A lone tyrosine, set on a strand beside an aspartate, marks a binding site on a DUF3870 domain-containing protein from Eubacteriales. The site extends over loops and helices that mix nonpolar and charged side chains, and its partner here is a 71-residue helical minibinder. Every structure described is a prediction, and every effect on binding is judged by scoring the modelled interface rather than by measurement.

Target sequence: MIRSASQRAKGAGGYMSDFPSGAICVVGLAKVANQNPIHSVHRALAGSFIVDPSSGLVYDVQFDTVCQITSDFLASLLIGLSLHTDLEEMISRVQSRYFGDSRRAITVILRDVAARLRECQGGGYN

Starting binder sequence: SLENMKLDPQIIYNVYDRVMERPGVSEEVKSKARELMKKLAQYPPSSGFGDIDDPEIRKLMVEIMEELANQ

This is the structural model for those sequences.
């Protein structure tokens, strides 16, 4: 049996000394459910991306889903891709391979993080 | 460095696909990506669980990722 998603390191040990020089952390937030405001409580999903800002390469990513296997699976779809050039491929993968309540929220997070990262690279003209 | 980056077959395929589809990637980097796939093919499907623990695969992945980051 393949256990790649559940067997991935949870990342705690790797964050202290292992990221390349110049890597940054970009965090995206999105509401998971657009529920009736009278009877529901909105909750937020967070996605933390460790990226190279120049190339947009994703070195690591973790969403704060309830089950670690879900977070690991989502990470495996995205690590090694570029937020500068592969955003639509990332979204397509999530939409075609992840069927959970947070599916739309992940898409919102991806677009937000990619936009923030591009502003970091392009902001010098301002 | 990326020496502790997570490596599973999907992540390795992600990097290979990006190397082969991206215009302007050097033949040196493409050659490393082809060698990466050749080494990955030595793992039968039933032998892999989670991260691949192979120093040669890790070295190739780190080199490729560093070249992609530097353009």
């Amino acid at each position: 049996m393949i256990r790649s998603a559940s067997q991935r390191a949870k990342g705690a040990g790797g964050y202290m000394s292992d990221f390349p020089s110049g890597a940054i952390c970009v965090v995206g937030l999105a509401k998971v459910a657009n529920q009736n405001p009278i009877h529901s409580v909105h909750r937020a999903l967070a996605g933390s991306f460790i990226v190279d800002p120049s190339s947009g390469l994703v070195y690591d990513v973790q969403f704060d889903t309830v089950c670690q296997i879900t977070s690991d699976f989502l990470a495996s779809l995205l690590i090694g891709l570029s937020l500068h050039t592969d955003l639509e491929e990332m979204i397509s993968r999530v939409q075609s391979r992840y069927f959970g309540d947070s599916r739309r929220a992940i898409t919102v997070i991806l677009r937000d993080v990619a936009a923030r990262l591009r502003e970091c690279q392009g902001g010098g003209y301002n | 460095s990326l020496e502790n980056m997570k490596l599973d077959p999907q992540i390795i395929y992600n990097v290979y696909d990006r190397v082969m589809e991206r215009p302007g990637v050097s033949e040196e980097v493409k050659s490393k990506a082809r060698e990466l796939m050749k080494k990955l093919a030595q793992y039968p499907p039933s032998s892999g669980f989670g991260d691949i623990d192979d120093p040669e695969i890790r070295k190739l992945m780190v080199e490729i990722m560093e070249e992609l980051a530097n353009q």

In the starting model, binder L2 and M65 both meet that tyrosine, target Y59. The binder's first helix lays I11 and N14 against target S76 and I79, while binder K6 and R18 pair with target aspartates. Each design is made from the running best, initially this sequence, and all substitutions are in the binder.

## Design 1: L2V+R22H

Binder L2, in the N-terminal loop, rests against target P20 and Y59, while R22, in a later loop, has no regular partner. The design is inferior by the score and is set aside. It yields no reliable model of the complex. Valine may be too short to reach both rings, though R22H could also contribute.

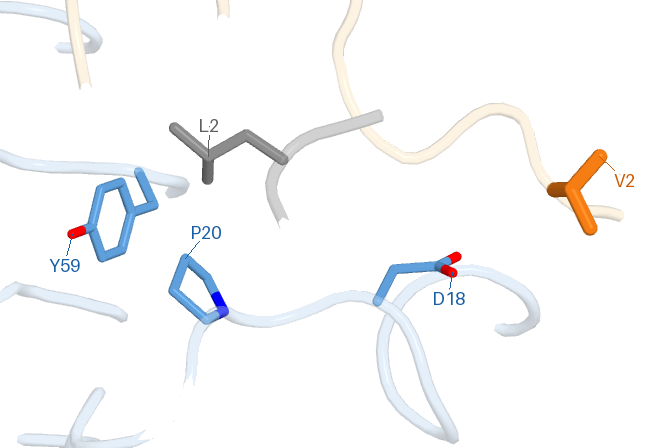
L2V is overlaid on the earlier pose near target D18, P20 and Y59, with the old side chain gray, the new one orange and target residues blue. Only one of the repeated predictions is pictured each time, with dashes for its possible hydrogen bonds; some don't hold up in repeat predictions, and the text doesn't count them.

## Design 2: P45K+F49E

Neither P45 nor F49, both in a binder loop, touches the target consistently at this stage. Replacing them is expected to reduce affinity greatly. The binder's placement becomes uncertain, and no lost contact explains why. Exchanging a proline and an aromatic ring for charges may alter the loop's shape.

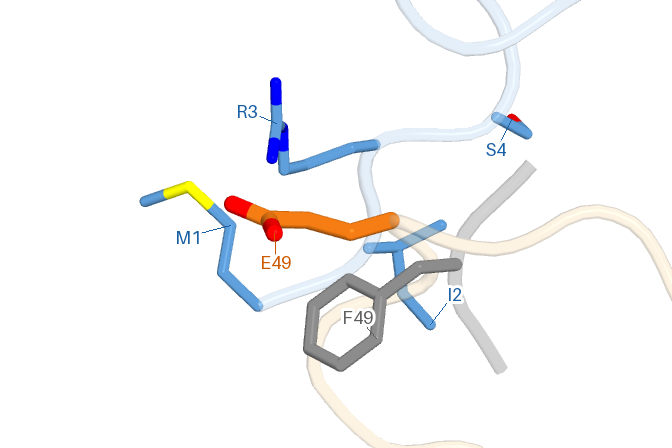
F49E is overlaid on the earlier pose near target M1, I2, R3 and S4.

## Design 3: K6R+M65D

Binder loop residue K6 forms a salt bridge with target D60, close to the like charge of R8. On the binder's third helix, M65 covers target L57, Y59 and G80. By the score this pair is far inferior, and no dependable pose emerges. Arginine preserves the charge, so the cost of burying aspartate against a nonpolar patch is the likelier cause.

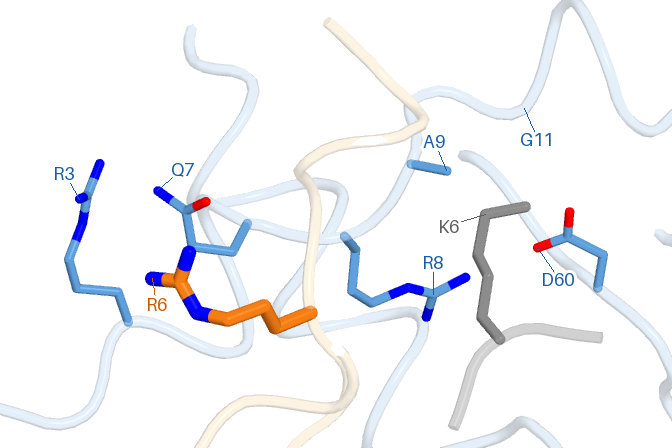
K6R is overlaid on the earlier pose near target R8 and D60.

## Design 4: D8N+A41S

Binder D8, just before the first helix, grazes target S76, and A41 on the second helix makes no lasting contact. The design is superior by the score and becomes the running best. N8 now hydrogen-bonds to target S76. A neutral amide can donate as well as accept a hydrogen bond and sheds water more easily than a carboxylate, which may explain the gain, although A41S is not tested separately.

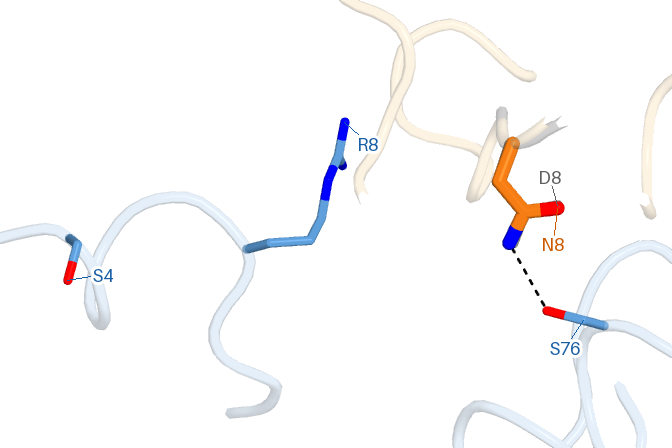
D8N is shown with target S4, R8 and S76.

## Design 5: N8D+N14D

Binder N8 bonds to target S76. Binder N14, on the first helix, hydrogen-bonds to target R93 and the backbone of S76 and I79, and also touches L81. A large reduction in affinity is expected, and the complex cannot be modelled with confidence. Since the starting binder accommodates D8, suspicion falls on N14D: aspartate cannot donate hydrogen bonds to backbone carbonyls.

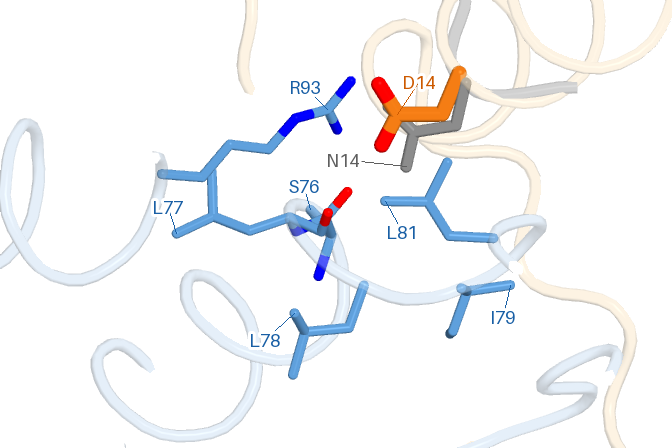
N14D is overlaid on the earlier pose near target S76, I79, L81 and R93.

## Design 6: R18M+M65H

In the running best, first-helix R18 touches target S82, hydrogen-bonds to T85 and forms a salt bridge with D86. Binder M65 lies over target L57, Y59 and G80. The result is far inferior by the score. Its contacts are uncertain, but methionine cannot keep the salt bridge, and histidine may suit the nonpolar patch poorly.

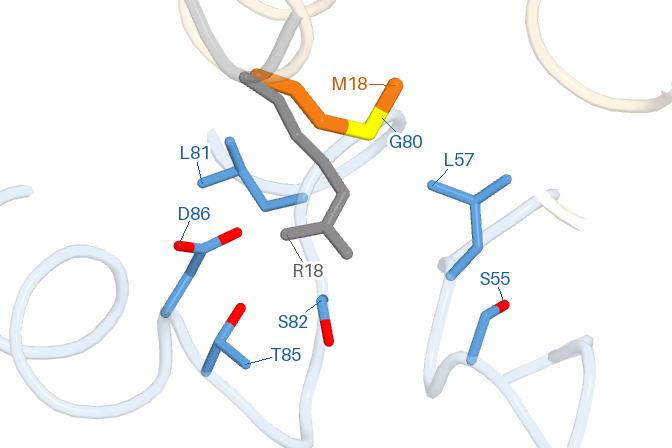
R18M is overlaid on the earlier pose near target S82, T85 and D86.

## Design 7: L2M

This single substitution replaces the binder leucine that meets target P20 and Y59. It is expected to reduce affinity sharply, and the running best stands. No trustworthy pose is available to explain so large an effect. In this sequence background, a more flexible side chain may anchor the terminal loop less well.

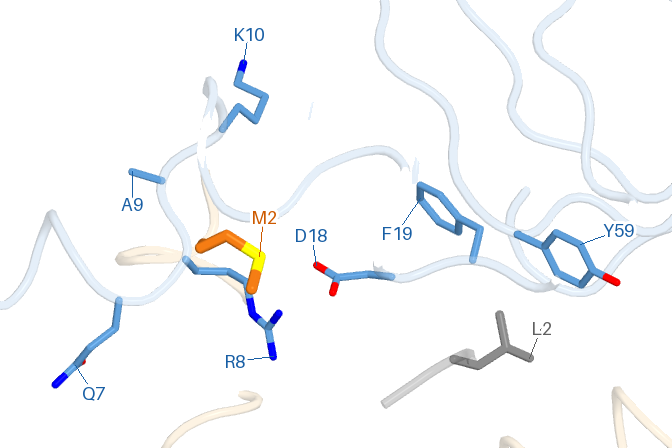
L2M is overlaid on the earlier pose near target D18, F19 and Y59.

## Design 8: L2Y+F49Y

Binder L2 sits against target P20 and Y59, and binder F49 by now contacts target F73. With tyrosine at both positions, the design is much inferior by the score and has no well-defined placement. Extra bulk at position 2 or a buried hydroxyl at position 49 could be responsible.

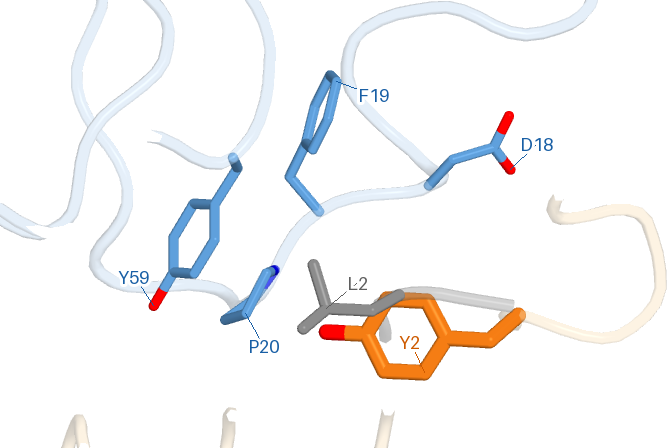
L2Y is overlaid on the earlier pose near target F19, P20 and Y59.

## Design 9: M5E+L68E

Binder M5, in the terminal loop, brushes target I79, while L68 on the third helix lightly meets target S55 and L57. Predicted affinity is greatly reduced. The binding geometry is unresolved, but both carboxylates would lie near nonpolar side chains on a rather acidic surface, which is plausibly costly even where contact is light.

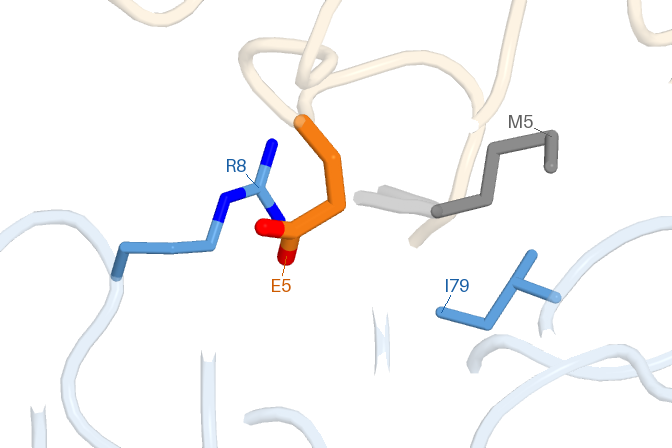
M5E is overlaid on the earlier pose near target R8 and I79.

## Design 10: V15E+R18D

On the binder's first helix, V15 just reaches target G80, and R18 engages target S82, T85 and D86. This design proves far inferior by the score, with no convincing pose. Two acids facing the neighbourhood of target D86 probably turn attraction into repulsion.

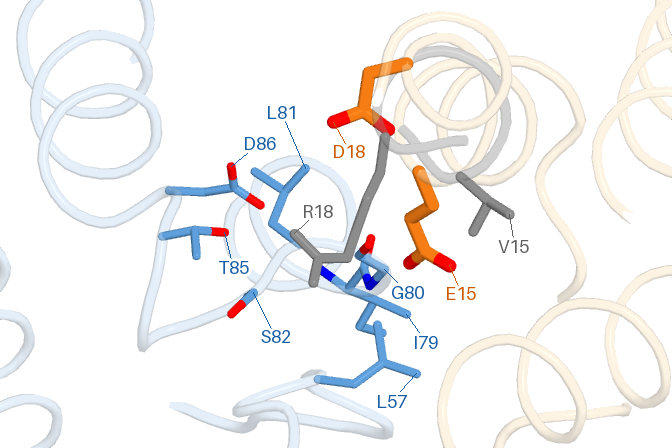
V15E+R18D is overlaid on the earlier pose near target G80, S82, T85 and D86.

## Design 11: E3L+E66V

Binder loop residue E3 makes marginal contact with target D18, and E66 on the third helix has no consistent partner. The pair is expected to enhance affinity and is carried forward. L3 still only skims target D18, while V66 lightly touches P20. Elsewhere, binder F49 gains contact with target D72, binder K6 leaves target I79, and binder R18 nears the like charge of target R93. Removing negative charge near an acidic surface may help, but the two substitutions cannot be separated here.

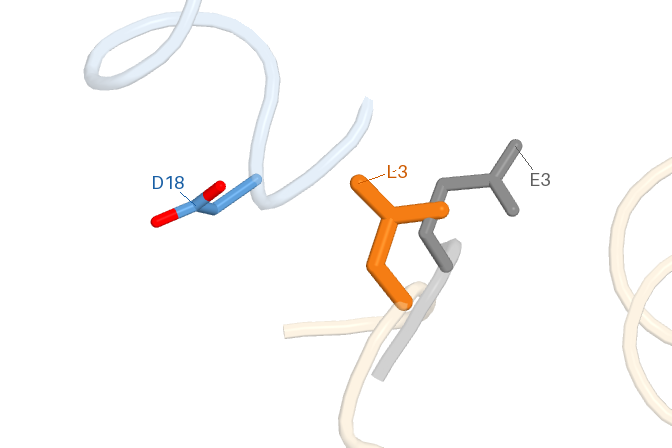
E3L is shown with target D18.

## Design 12: N14Y+M65N

Binder N14 links target S76, I79, L81 and R93, and binder M65 covers target L57, Y59 and G80. The design is inferior by the score and is not kept. The binder adopts a different pose, in which Y14 bonds to the target's S76 backbone and leans on I79, while N65 touches target D52 and hydrogen-bonds to Y59. These contacts apparently do not replace the original hydrogen-bond network and nonpolar cover.

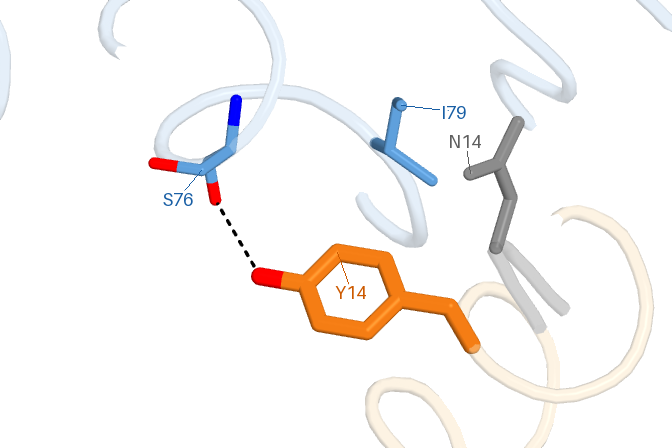
N14Y is shown near target S76 and I79, with the old binder overlaid on the new pose.

## Design 13: L2M+K6I

Binder L2 contacts target P20 and Y59, and binder K6 now lies against target D72 in a salt bridge. Superior by the score, this design becomes the running best. M2 keeps both of leucine's partners, I6 touches target D72 without a charge pair, and binder M65 loses target G80. The salt bridge thus appears dispensable. Because L2M alone fares badly in design 7, its acceptance here probably depends on K6I or the intervening E3L+E66V.

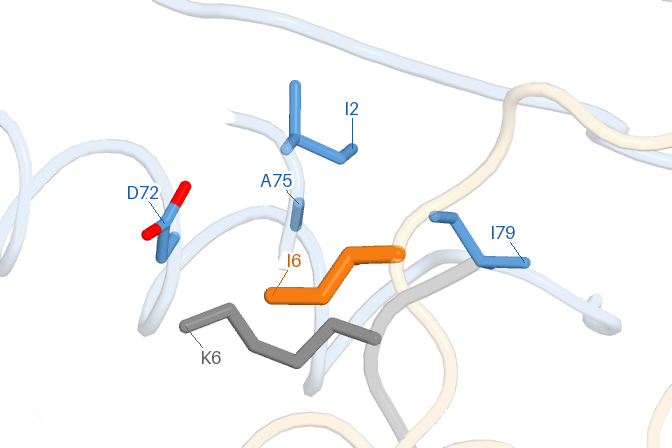
K6I is shown with target I2, D72, A75 and I79.

## Design 14: R18N+A69L

Binder R18 rests on target L81 and pairs with D86, close to R93. Near the end of the third helix, binder A69 fits against target D52 and L57. The substitutions are expected to reduce affinity substantially, and the modelled placement is unreliable. Asparagine gives up the charge and reach of arginine, and leucine may crowd a space suited to a methyl group.

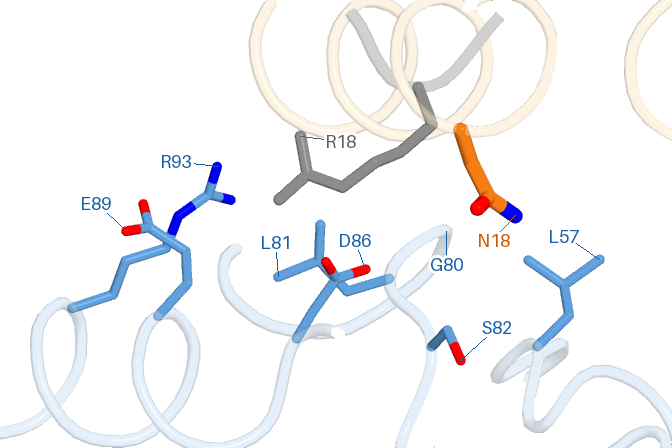
R18N is shown with target L81, D86 and R93.

## Design 15: L3E

Binder L3 has no persistent target contact in the running best, and this substitution restores the original glutamate. The design is superior by the score and is retained. E3 also stays free of the target, but binder M2 gains target F19, N8 regains its bond to S76, and F49 reaches S76 too. Binder Q10 releases target S76 and R97, and binder M65 releases L57. The benefit seems indirect, perhaps because an exposed glutamate lets the loop settle differently. In hindsight, E66V may be the useful part of design 11.

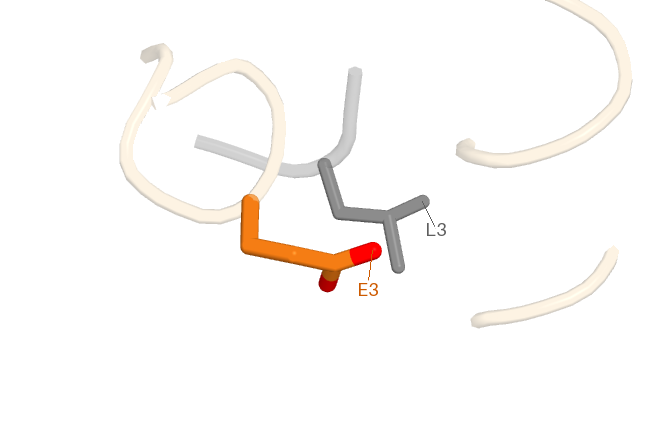
L3E is shown with no target residue close enough to draw.

## Design 16: I11K+F49M

Binder I11, on the first helix, presses against target S76 and I79, while binder F49 nestles among target F73, S76, L77 and R97. Expected affinity is reduced by a wide margin, and no secure pose is found. Lysine would put a charge into a close-packed contact, and methionine may fill the aromatic ring's site poorly.

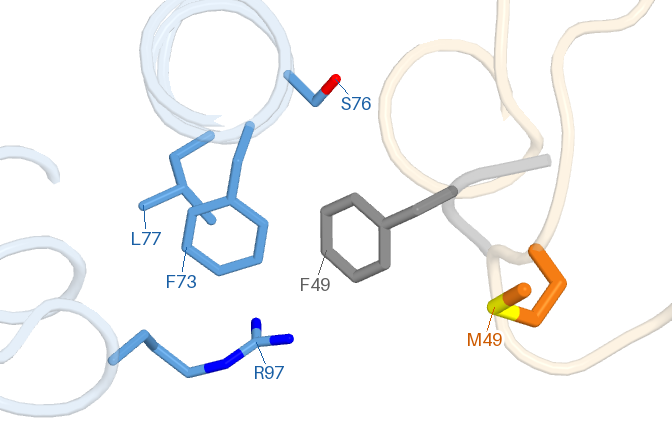
F49M is overlaid on the earlier pose near target F73, S76, L77 and R97.

## Design 17: I11Q+R18E

Binder I11 meets target S76 and I79, and binder R18 lies on target L81 while pairing with D86. The design is far inferior by the score, leaving the running best unchanged. Its contacts cannot be assigned reliably. Glutamine may weaken nonpolar packing, and glutamate is probably repelled by target D86 despite the nearby R93.

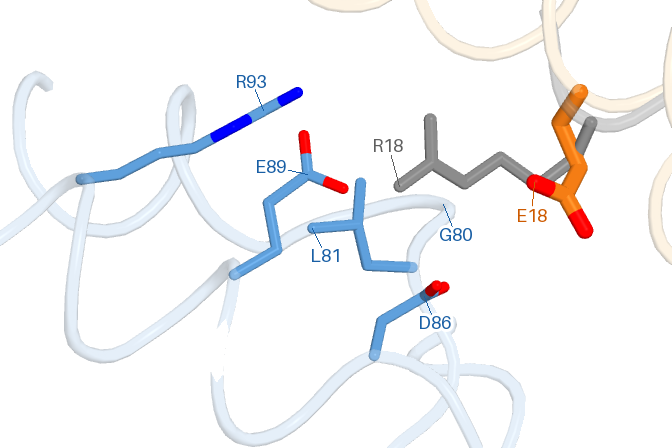
R18E is overlaid on the earlier pose near target L81, D86, E89 and R93.

## What the target favors

The best design overall is design 15, which carries L2M+K6I+D8N+A41S+E66V. It is far superior to the start by the score, and its interface is predicted with confidence.

Final binder sequence: SMENMILNPQIIYNVYDRVMERPGVSEEVKSKARELMKKLSQYPPSSGFGDIDDPEIRKLMVEIMVELANQ

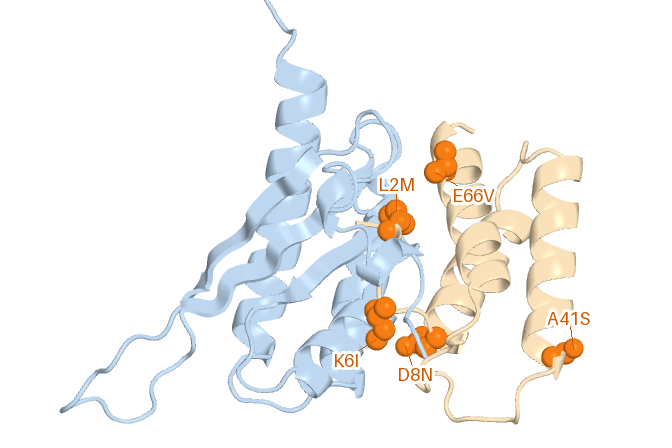
The final complex shows the target in pale blue and the binder in pale orange, with side chains that differ from the start as orange spheres.

The predictions favor keeping the binder's first-helix contacts: nonpolar I11 against target S76 and I79, an amide at 14 bonding to the target backbone and R93, and a long positive side chain at 18 for target D86. In the binder's loops, they favor neutral N8 beside target S76 and phenylalanine at 49 among target F73, L77 and R97.

Around the target's tyrosine, the preferred side chains are nonpolar. Binder M2 and M65 meet target Y59, V66 meets P20, M5 meets D60 and I79, and small A69 fits against D52 and L57. Binder position 6 accepts isoleucine, position 3 is predicted to do better as glutamate than leucine, and methionine at 2 depends on the surrounding sequence.

Most of these preferences are inferred from paired substitutions. With that limit, the predictions argue against acids at binder positions 5, 14, 15, 18, 49 and 68, against polar replacements for I11 or M65, and against giving up the positive charge that faces target D86.